# A helical minibinder against a DUF4163 protein

A proline in a beta strand is an unusual sight, so let's begin there. This one belonged to our target, a DUF4163 domain-containing protein from the Telluria group, and its ring lay in a patch of sheet bordered by loops.

Here is the target: MNVLVSAAWLTMALQPPTPPVSYRVDESKPSDSIAIQAVSVKAVAGMDRQAVGKVNAALTSATAGFAKEAKQCAAAAQGHLWGYQVRFDKALLSDNYLSIVFAKTTVCAGSPNEQKEARVFARKSGTPIPARTLFKQMLPAVRIAPAVSKNKELIRLDEDTAEQLIDDERCGFYLKNTSYRIWVDGTHLVLFPEFTQTYSFCQKEYLIHRW

And here is the 94-residue starting minibinder: SERERRIEEAVADADATIKRLRKQTGDNRFIRKVALAKFLQIVDEFGISRFAVREIAKLLRKKGYPRLAKFLLRSHSEAEYESLSERVKEVDAE

Predicted complex (target, then binder):
């Protein structure tokens, strides 16, 4: 009798833990110069099916946007070197947010570019969160500089604010007066700088410690 | 000099980018496209003179890009430099 109870416990203990985010990555290569990884979410801890559906609708829209950008890159090439790749980087789940991060590497009209960007969602509802809203939710006491770009996903900080938030002595000069892509990793807000001039070691994920 | 230091930093930055891409993707043809674009950008910024192109090529050999270094050294004039983008379309990079 006691052996049967022990066997049931051992079977339950050996089952792998449920991952916090279950997802699928599908790669499309419409040409030798284009590769796009599309992400769809199967399940997220704390999300119901309707919320997952909202996330997937936004991720489908993101994939369509990447495909449009790739076509624009191709059309602008005019015989110059070109290529467009978007790769899934990671899925990050925190108490209140889901972040799906993409890494982009492009050569458009001969100009190389490296970027990371994310799609961030409210964990309970699956609702997409715009970057300025996310920043105010994560760092409500910190001022955002006025937007200089039409790209609303870029967050601009003045020099004093950037120095206070990012503790990096080597890269401080390059981090001033730049714009950032943002997402959430655990309890941290991530700032990813968008440089026109950089050291490669300076273009990285800066984790902003709250509290 | 300050110019030489800036060229070294630009080459090191491009090399770091290429190494990072190799960890992220197995698409070697794409990586070669990115490498060429980054080094042409450095040549555009610093290296219109034959002396600067030779300095860039020297650094490329040090970083393990001998084919690109040889390619750049073949092009000493603006006419030959302009044709680099034409040849890039045809290069089966390795």
């Amino acid at each position: 009798m006691n052996v049967l109870v022990s066997a049931a416990w051992l079977t339950m203990a050996l089952q792998p833990p449920t991952p916090p985010v279950s997802y699928r990555v599908d790669e499309s290569k419409p040409s030798d110069s284009i590769a796009i990884q599309a992400v769809s979410v199967k399940a997220v801890a704390g999300m119901d099916r309707q919320a997952v559906g909202k996330v997937n609708a936004a991720l489908t829209s993101a994939t369509a946007g990447f495909a449009k950008e790739a076509k624009q890159c191709a059309a602008a090439a005019q015989g110059h070197l070109w290529g467009y790749q978007v790769r899934f980087d990671k899925a990050l789940l925190s108490d209140n947010y889901l972040s799906i991060v993409f890494a982009k590497t492009t050569v458009c009209a001969g100009s190389p570019n490296e970027q990371k960007e994310a799609r961030v969602f409210a964990r309970k509802s699956g609702t997409p969160i715009p970057a300025r809203t996310l920043f105010k939710q994560m760092l409500p006491a910190v001022r955002i500089a006025p937007a200089v770009s039409k790209n609303k996903e870029l967050i601009r900080l003045d020099e004093d604010t950037a120095e206070q938030l990012i503790d990096d002595e080597r890269c401080g000069f390059y981090l001033k007066n730049t714009s950032y892509r943002i997402w959430v990793d655990g309890t941290h807000l991530v700032l990813f700088p968008e440089f026109t001039q950089t050291y490669s070691f300076c273009q990285k994920e800066y984790l902003i410690h709250r509290w | 000099s300050e110019r030489e230091r800036r060229i070294e930093e630009a080459v090191a930055d491009a090399d770091a980018t290429i190494k990072r891409l190799r960890k992220q993707t197995g698409d070697n043809r794409f990586i070669r496209k990115v490498a060429l674009a980054k080094f042409l950008q450095i040549v555009d910024e610093f290296g219109i003179s034959r002396f600067a192109v030779r300095e860039i090529a020297k650094l490329l050999r040090k970083k393990g890009y001998p084919r690109l270094a040889k390619f750049l050294l073949r092009s000493h004039s603006e006419a030959e430099y302009e044709s680099l983008s034409e040849r890039v379309k045809e290069v089966d990079a390795e």

Every structure and change in binding here was computed, not measured at the bench. Each mutant was made from the best design so far, the incumbent, and compared with it.

In the starting model, the binder's helix 2 lay across the target's T105, V107 and that proline, P112. Helix 1 ran alongside, reaching the target's E114 and S200.

## The rim of the site

Should K89L be adopted, the prediction went, the target would be held about as tightly. This binder loop lysine had only grazed the target's G79 and H80, and leucine found no lasting contact. The binder's V88 also let go of target L81, apparently at little cost. The incumbent stayed.

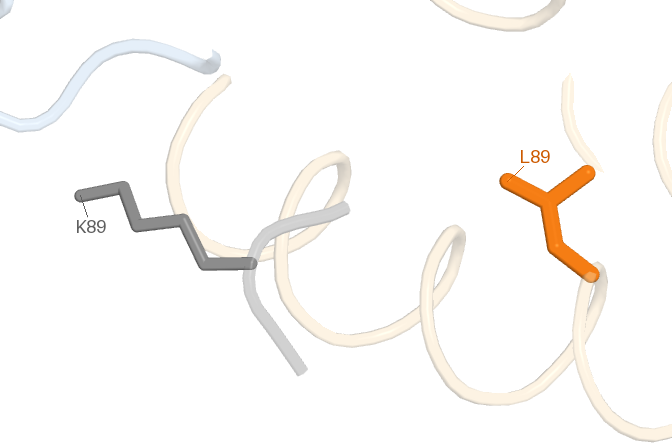
K89L, with the old binder laid onto the new pose; close-ups show old side chains in gray, new ones in orange and target residues in blue, though none is near enough here. These views use one predicted model apiece and draw its polar contacts as dashes; the text goes by what most predictions agree on, which may be fewer bonds.

The A16K and T25Q changes were roughly neutral for predicted binding and were not kept. Position 16, on helix 1, had no steady partner either way. The longer glutamine at loop position 25 hydrogen-bonded to target Q85 and leaned on R87, but the binder's D27 and Q24 lost their bonds to those residues, and L21 left target T105. The gains and losses may have cancelled.

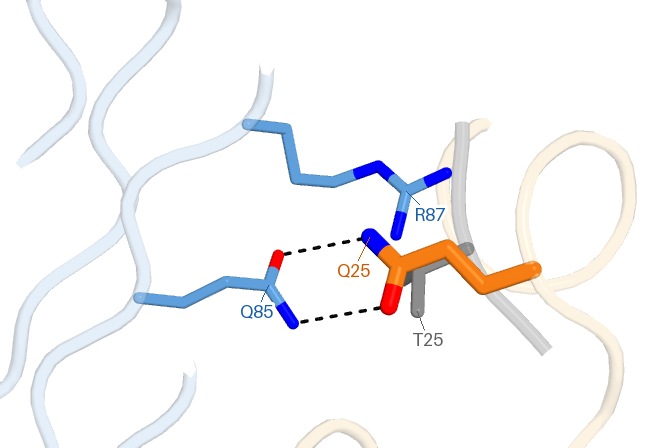
T25Q beside the target's Q85 and R87.

## Helix 2 and the target's strands

A37M with K38R, compared with the incumbent, produced far looser predicted binding. On helix 2, A37 had nestled against the target's V107 and P112, with K38 also resting on the proline. The mutant could not be placed reliably. Methionine may have been too bulky for the alanine's space, though arginine could share the blame.

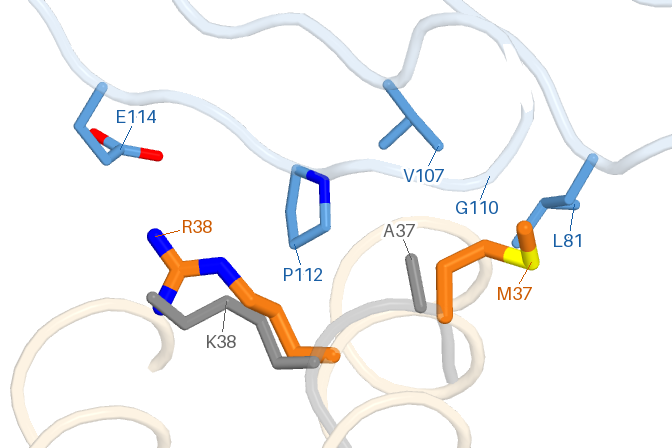
A37M and K38R laid onto the earlier pose, with target L81, V107, P112 and E114.

Introducing R20K and A37S greatly decreased the computed affinity and left no trustworthy pose. R20, on helix 1, had formed a salt bridge with target E114. Lysine kept the charge but lacked arginine's reach and forked tip, while serine brought a hydroxyl to a nonpolar spot. Either could have mattered.

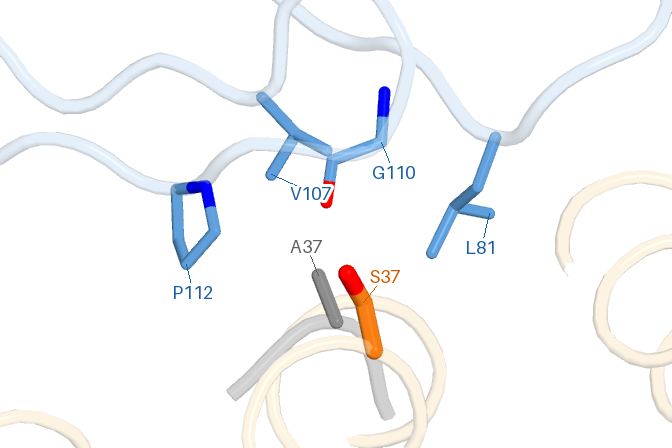
A37S laid onto the earlier pose, with target L81, V107, G110 and P112.

F30Y and K33R, within helix 2, strongly disfavored modelled binding. F30 had covered the target's G83, Q85 and T105, where glycine's missing side chain left room for a ring. K33 had hydrogen-bonded to target S33 and lain along L81. Both edits looked conservative, yet no convincing complex emerged, perhaps because one or both sites had little room for extra polar bulk.

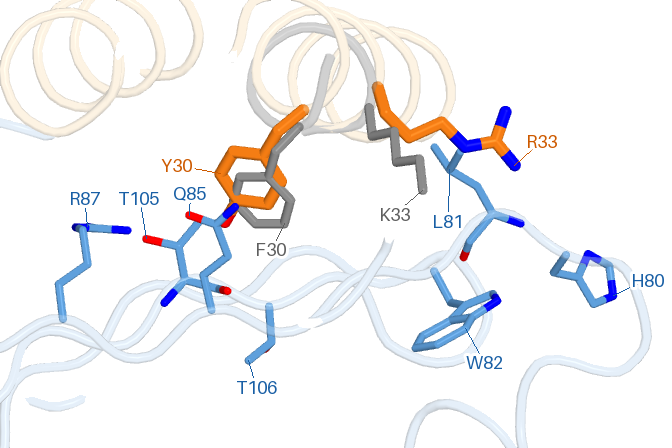
F30Y and K33R laid onto the earlier pose, with target L81, W82, Q85 and T105.

## Around the target's loops

So here's the deal with the I56Y mutant: it was predicted to bind better, and it became the incumbent. Neither side chain at this helix 3 position made steady contact with the target. Elsewhere, the binder's S85 gained a hydrogen bond to the backbone of target G79 and settled against L81. Tyrosine may have adjusted the binder's own packing, but the contacts did not show how.

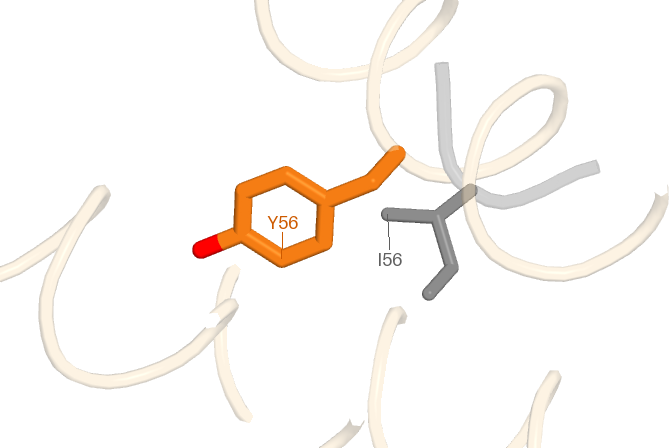
I56Y, with the old binder laid onto the new pose and no target residue close enough to draw.

Should K33N be adopted, the target was expected to be held far more weakly. In the incumbent, this helix 2 lysine stretched along target L81 and hydrogen-bonded to S33 and the backbone of W82. Asparagine was probably too short for those bonds and too polar for the leucine, although the mutant's pose was too uncertain to check.

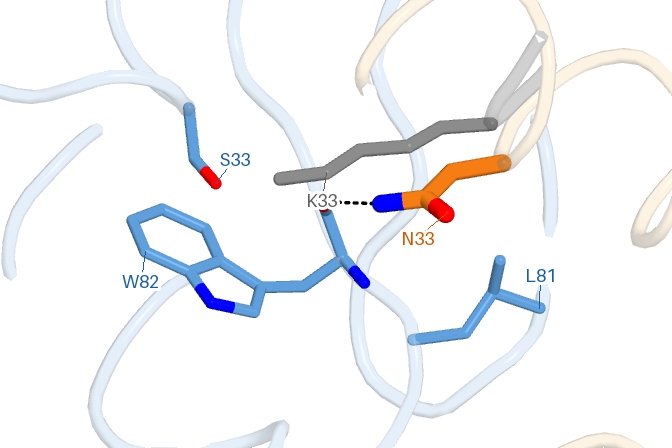
K33N with the target's S33, L81 and W82.

The R29E change was about neutral for computed binding, so arginine stayed. Reversing this helix 2 charge removed a salt bridge with target D32 and put nothing in its place. That bridge seemed to be worth little, as is common when water competes for both charges.

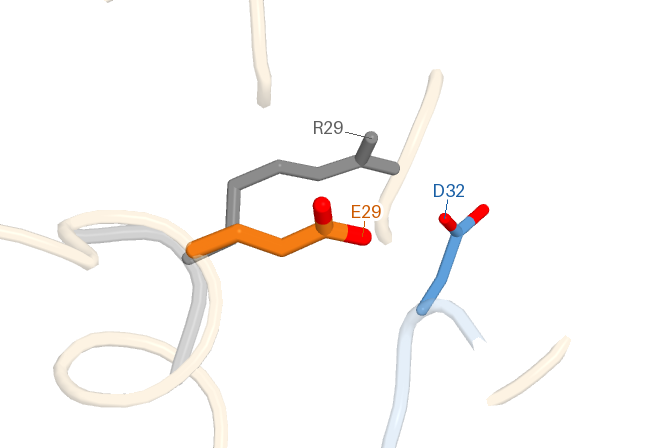
R29E with the target's D32.

D13L, set against the incumbent, produced far looser modelled binding, with no dependable pose. The helix 1 aspartate had hydrogen-bonded to both the backbone and the side chain of target S200. Leucine was similar in size but could make neither bond, which suggested that this polar attachment was an anchor.

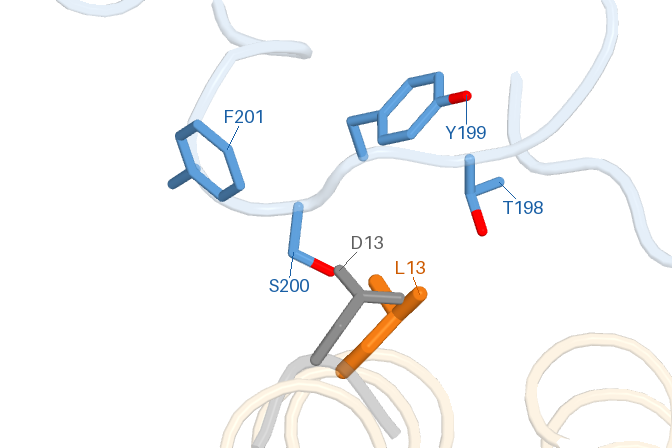
D13L laid onto the earlier pose, with target T198, Y199, S200 and F201.

## Along helix 2

Introducing A37L and Q41T sharply decreased predicted affinity, and the binder's placement became uncertain. Leucine may have crowded the target's V107 and P112 where alanine had fitted. Threonine, meanwhile, may have fallen short of target P112 and Q197, which the glutamine had touched. The two effects could not be separated.

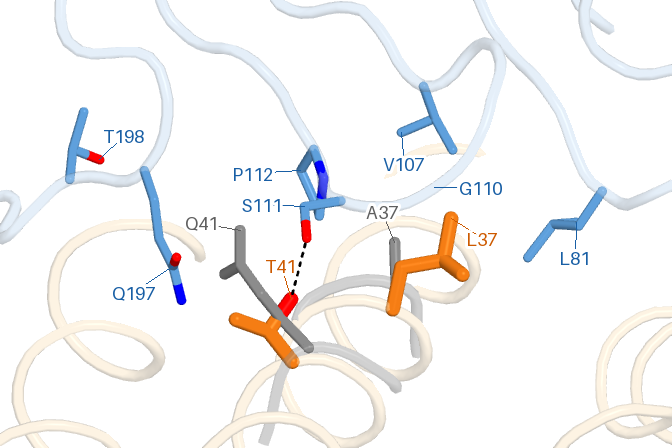
A37L and Q41T with the target's V107, P112, Q197 and T198.

F30W and K33T within the binding region disfavored computed binding. Tryptophan kept phenylalanine's contacts and spread onto the target's T106 and V107. Threonine still touched target L81 but lost the bonds to S33 and W82, and the binder's S85 lost its bond to target G79. The broader ring apparently did not make up for the missing hydrogen bonds.

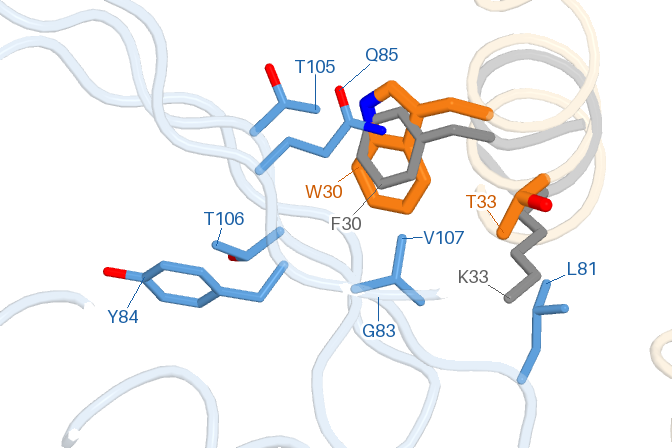
F30W and K33T with the target's L81, G83, Q85, T105 and V107.

Here's the deal with the L21T and K38A mutant: it was predicted to bind far worse. L21, on helix 1, had pressed against target T105, and K38 against P112. Shortening both presumably stripped away nonpolar contact, since much of a lysine is hydrocarbon, but there was no reliable pose to confirm it.

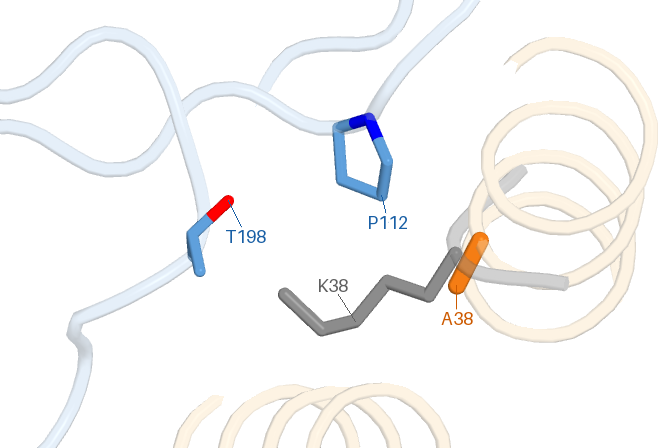
K38A with the target's P112 and T198.

Should L36I and E78R be adopted, the forecast ran, the target would be held more tightly. Both joined I56Y in the incumbent. Isoleucine on helix 2 touched target L81 as leucine had, and position 78 on helix 5 had no steady partner before or after. Elsewhere, the binder's E82 gained packing and a hydrogen bond with target H80, and K33 settled onto target W82, while binder S85 released G79 and L81. This rearranged grip on the loop may explain the gain, but neither edit could be credited alone.

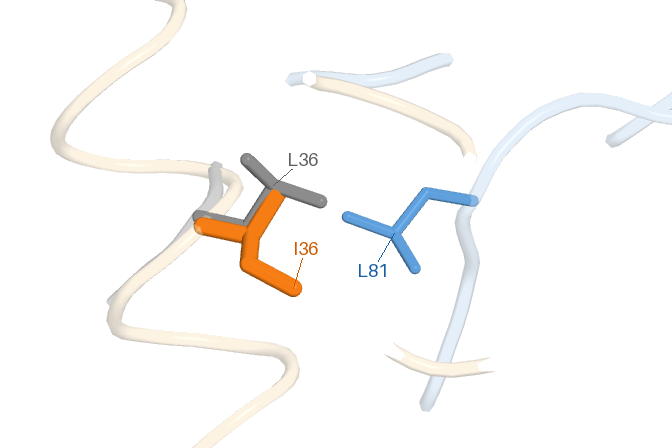
L36I with the target's L81.

## The sheet and its surroundings

The T25W and E82S changes badly hurt predicted binding. Tryptophan, in the binder's loop, lay across target Q85, V86 and R87 but gave up threonine's hydrogen bond to R87. On helix 5, serine lost glutamate's whole hold on target H80 and L81. The binder's R20 and D27 also lost their bonds to target S200 and Q85, and K33 its packing against W82. Either edit might have unsettled this network.

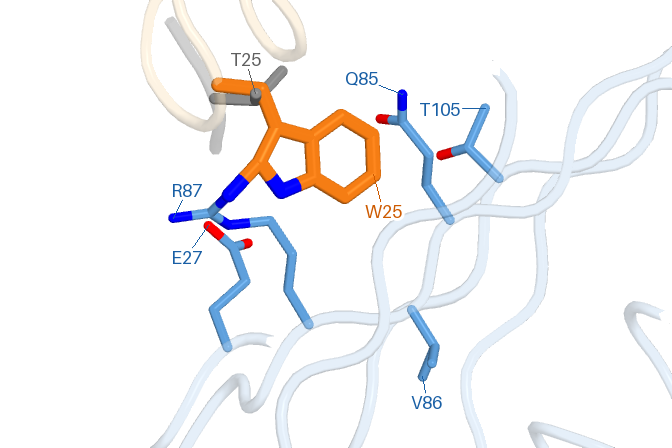
T25W with the target's E27, Q85, V86, R87 and T105.

F30N, compared with the incumbent, produced much looser computed binding and no credible pose. Here position 30 changed alone. A small polar amide probably could not replace the ring that had covered the target's G83, Q85 and T105.

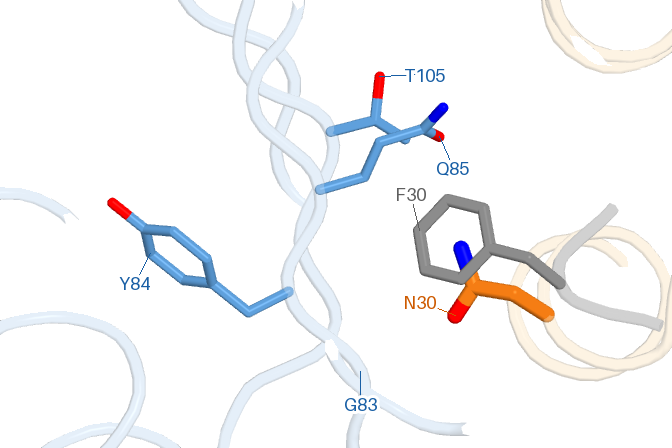
F30N with the target's G83, Y84, Q85 and T105.

Introducing Q24R and F30M decreased the expected affinity. Methionine kept the ring's partners and added target T106 and V107. On helix 1, Q24 had only brushed the sheet, whereas arginine touched target A103 and formed a salt bridge with E114, but also came near the target's positively charged K116. Despite some new contacts nearby, binder T17 lost its hold on E114, and D13 its bond to the backbone of target S200. The cost may have come from disturbing helix 1, replacing the ring, or both.

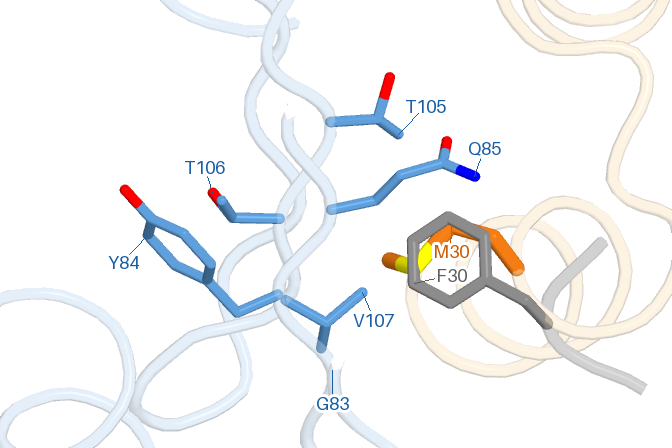
F30M with the target's G83, Q85, T105, T106 and V107.

T17H, within helix 1, disfavored modelled binding. Threonine had hydrogen-bonded to the target's E114 and S200, while histidine merely rested against them, and binder R20 lost its bond to S200 too. New packing appeared around target Y199 to F201, but the compact hydroxyl seemed to suit this polar corner better.

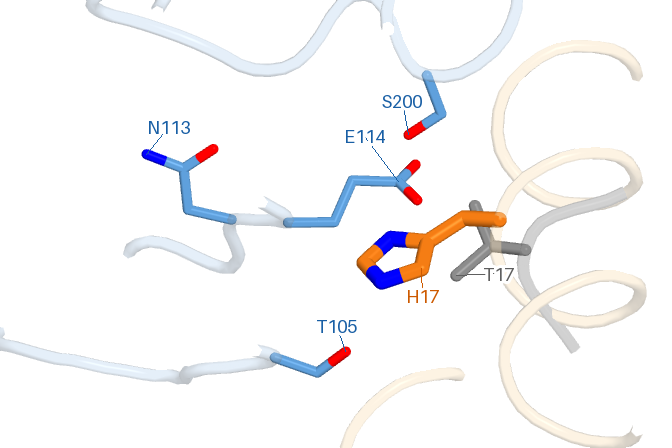
T17H with the target's T105, N113, E114 and S200.

And here's the deal with the L73A mutant: it was predicted to bind about the same, and it was not kept. Neither residue at this helix 4 position steadily touched the target. Binder K33 stopped packing against target W82, which suggested that this particular contact was dispensable.

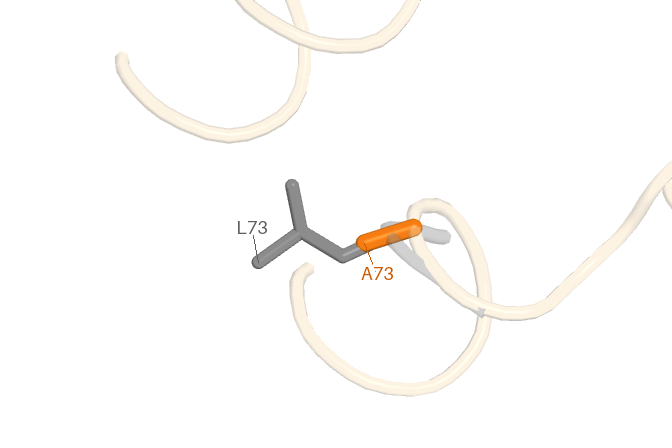
L73A, with no target residue close enough to draw.

## The whole interface

The best design overall carried L36I, I56Y and E78R, and it was predicted to bind far better than the starting one.

Here is its sequence: SERERRIEEAVADADATIKRLRKQTGDNRFIRKVAIAKFLQIVDEFGISRFAVREYAKLLRKKGYPRLAKFLLRSHSRAEYESLSERVKEVDAE

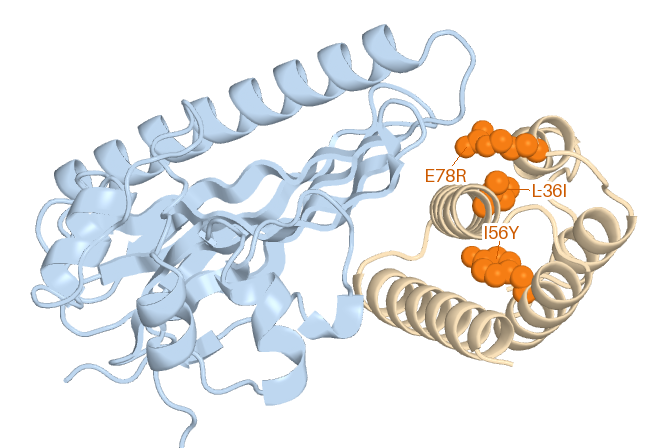
The final complex, with the target in pale blue, the binder in pale orange and the side chains changed by L36I, I56Y and E78R as orange spheres.

So what did this target want? On the binder's helix 1, the predictions favored precise polar partners for target S200 and E114: a carboxylate at 13, a small hydroxyl at 17 and probably arginine at 20. On helix 2, they favored phenylalanine at 30 over target G83, and a long lysine at 33 reaching past target L81 to S33 and W82. Alanine at 37 and longer side chains at 21, 38 and 41 also appeared to suit the target's T105, V107 and P112, though that evidence came only from paired edits.

Both predicted gains came with new contacts to the target's loop around H80 and L81, held in the end by the binder's K33, a nonpolar side chain at 36 and glutamate at 82. The predictions favored refining that edge while leaving the center intact. They went against mutants that enlarged position 37 or made it polar, put a short amide at 30 or 33, or traded established hydrogen bonds for bulk.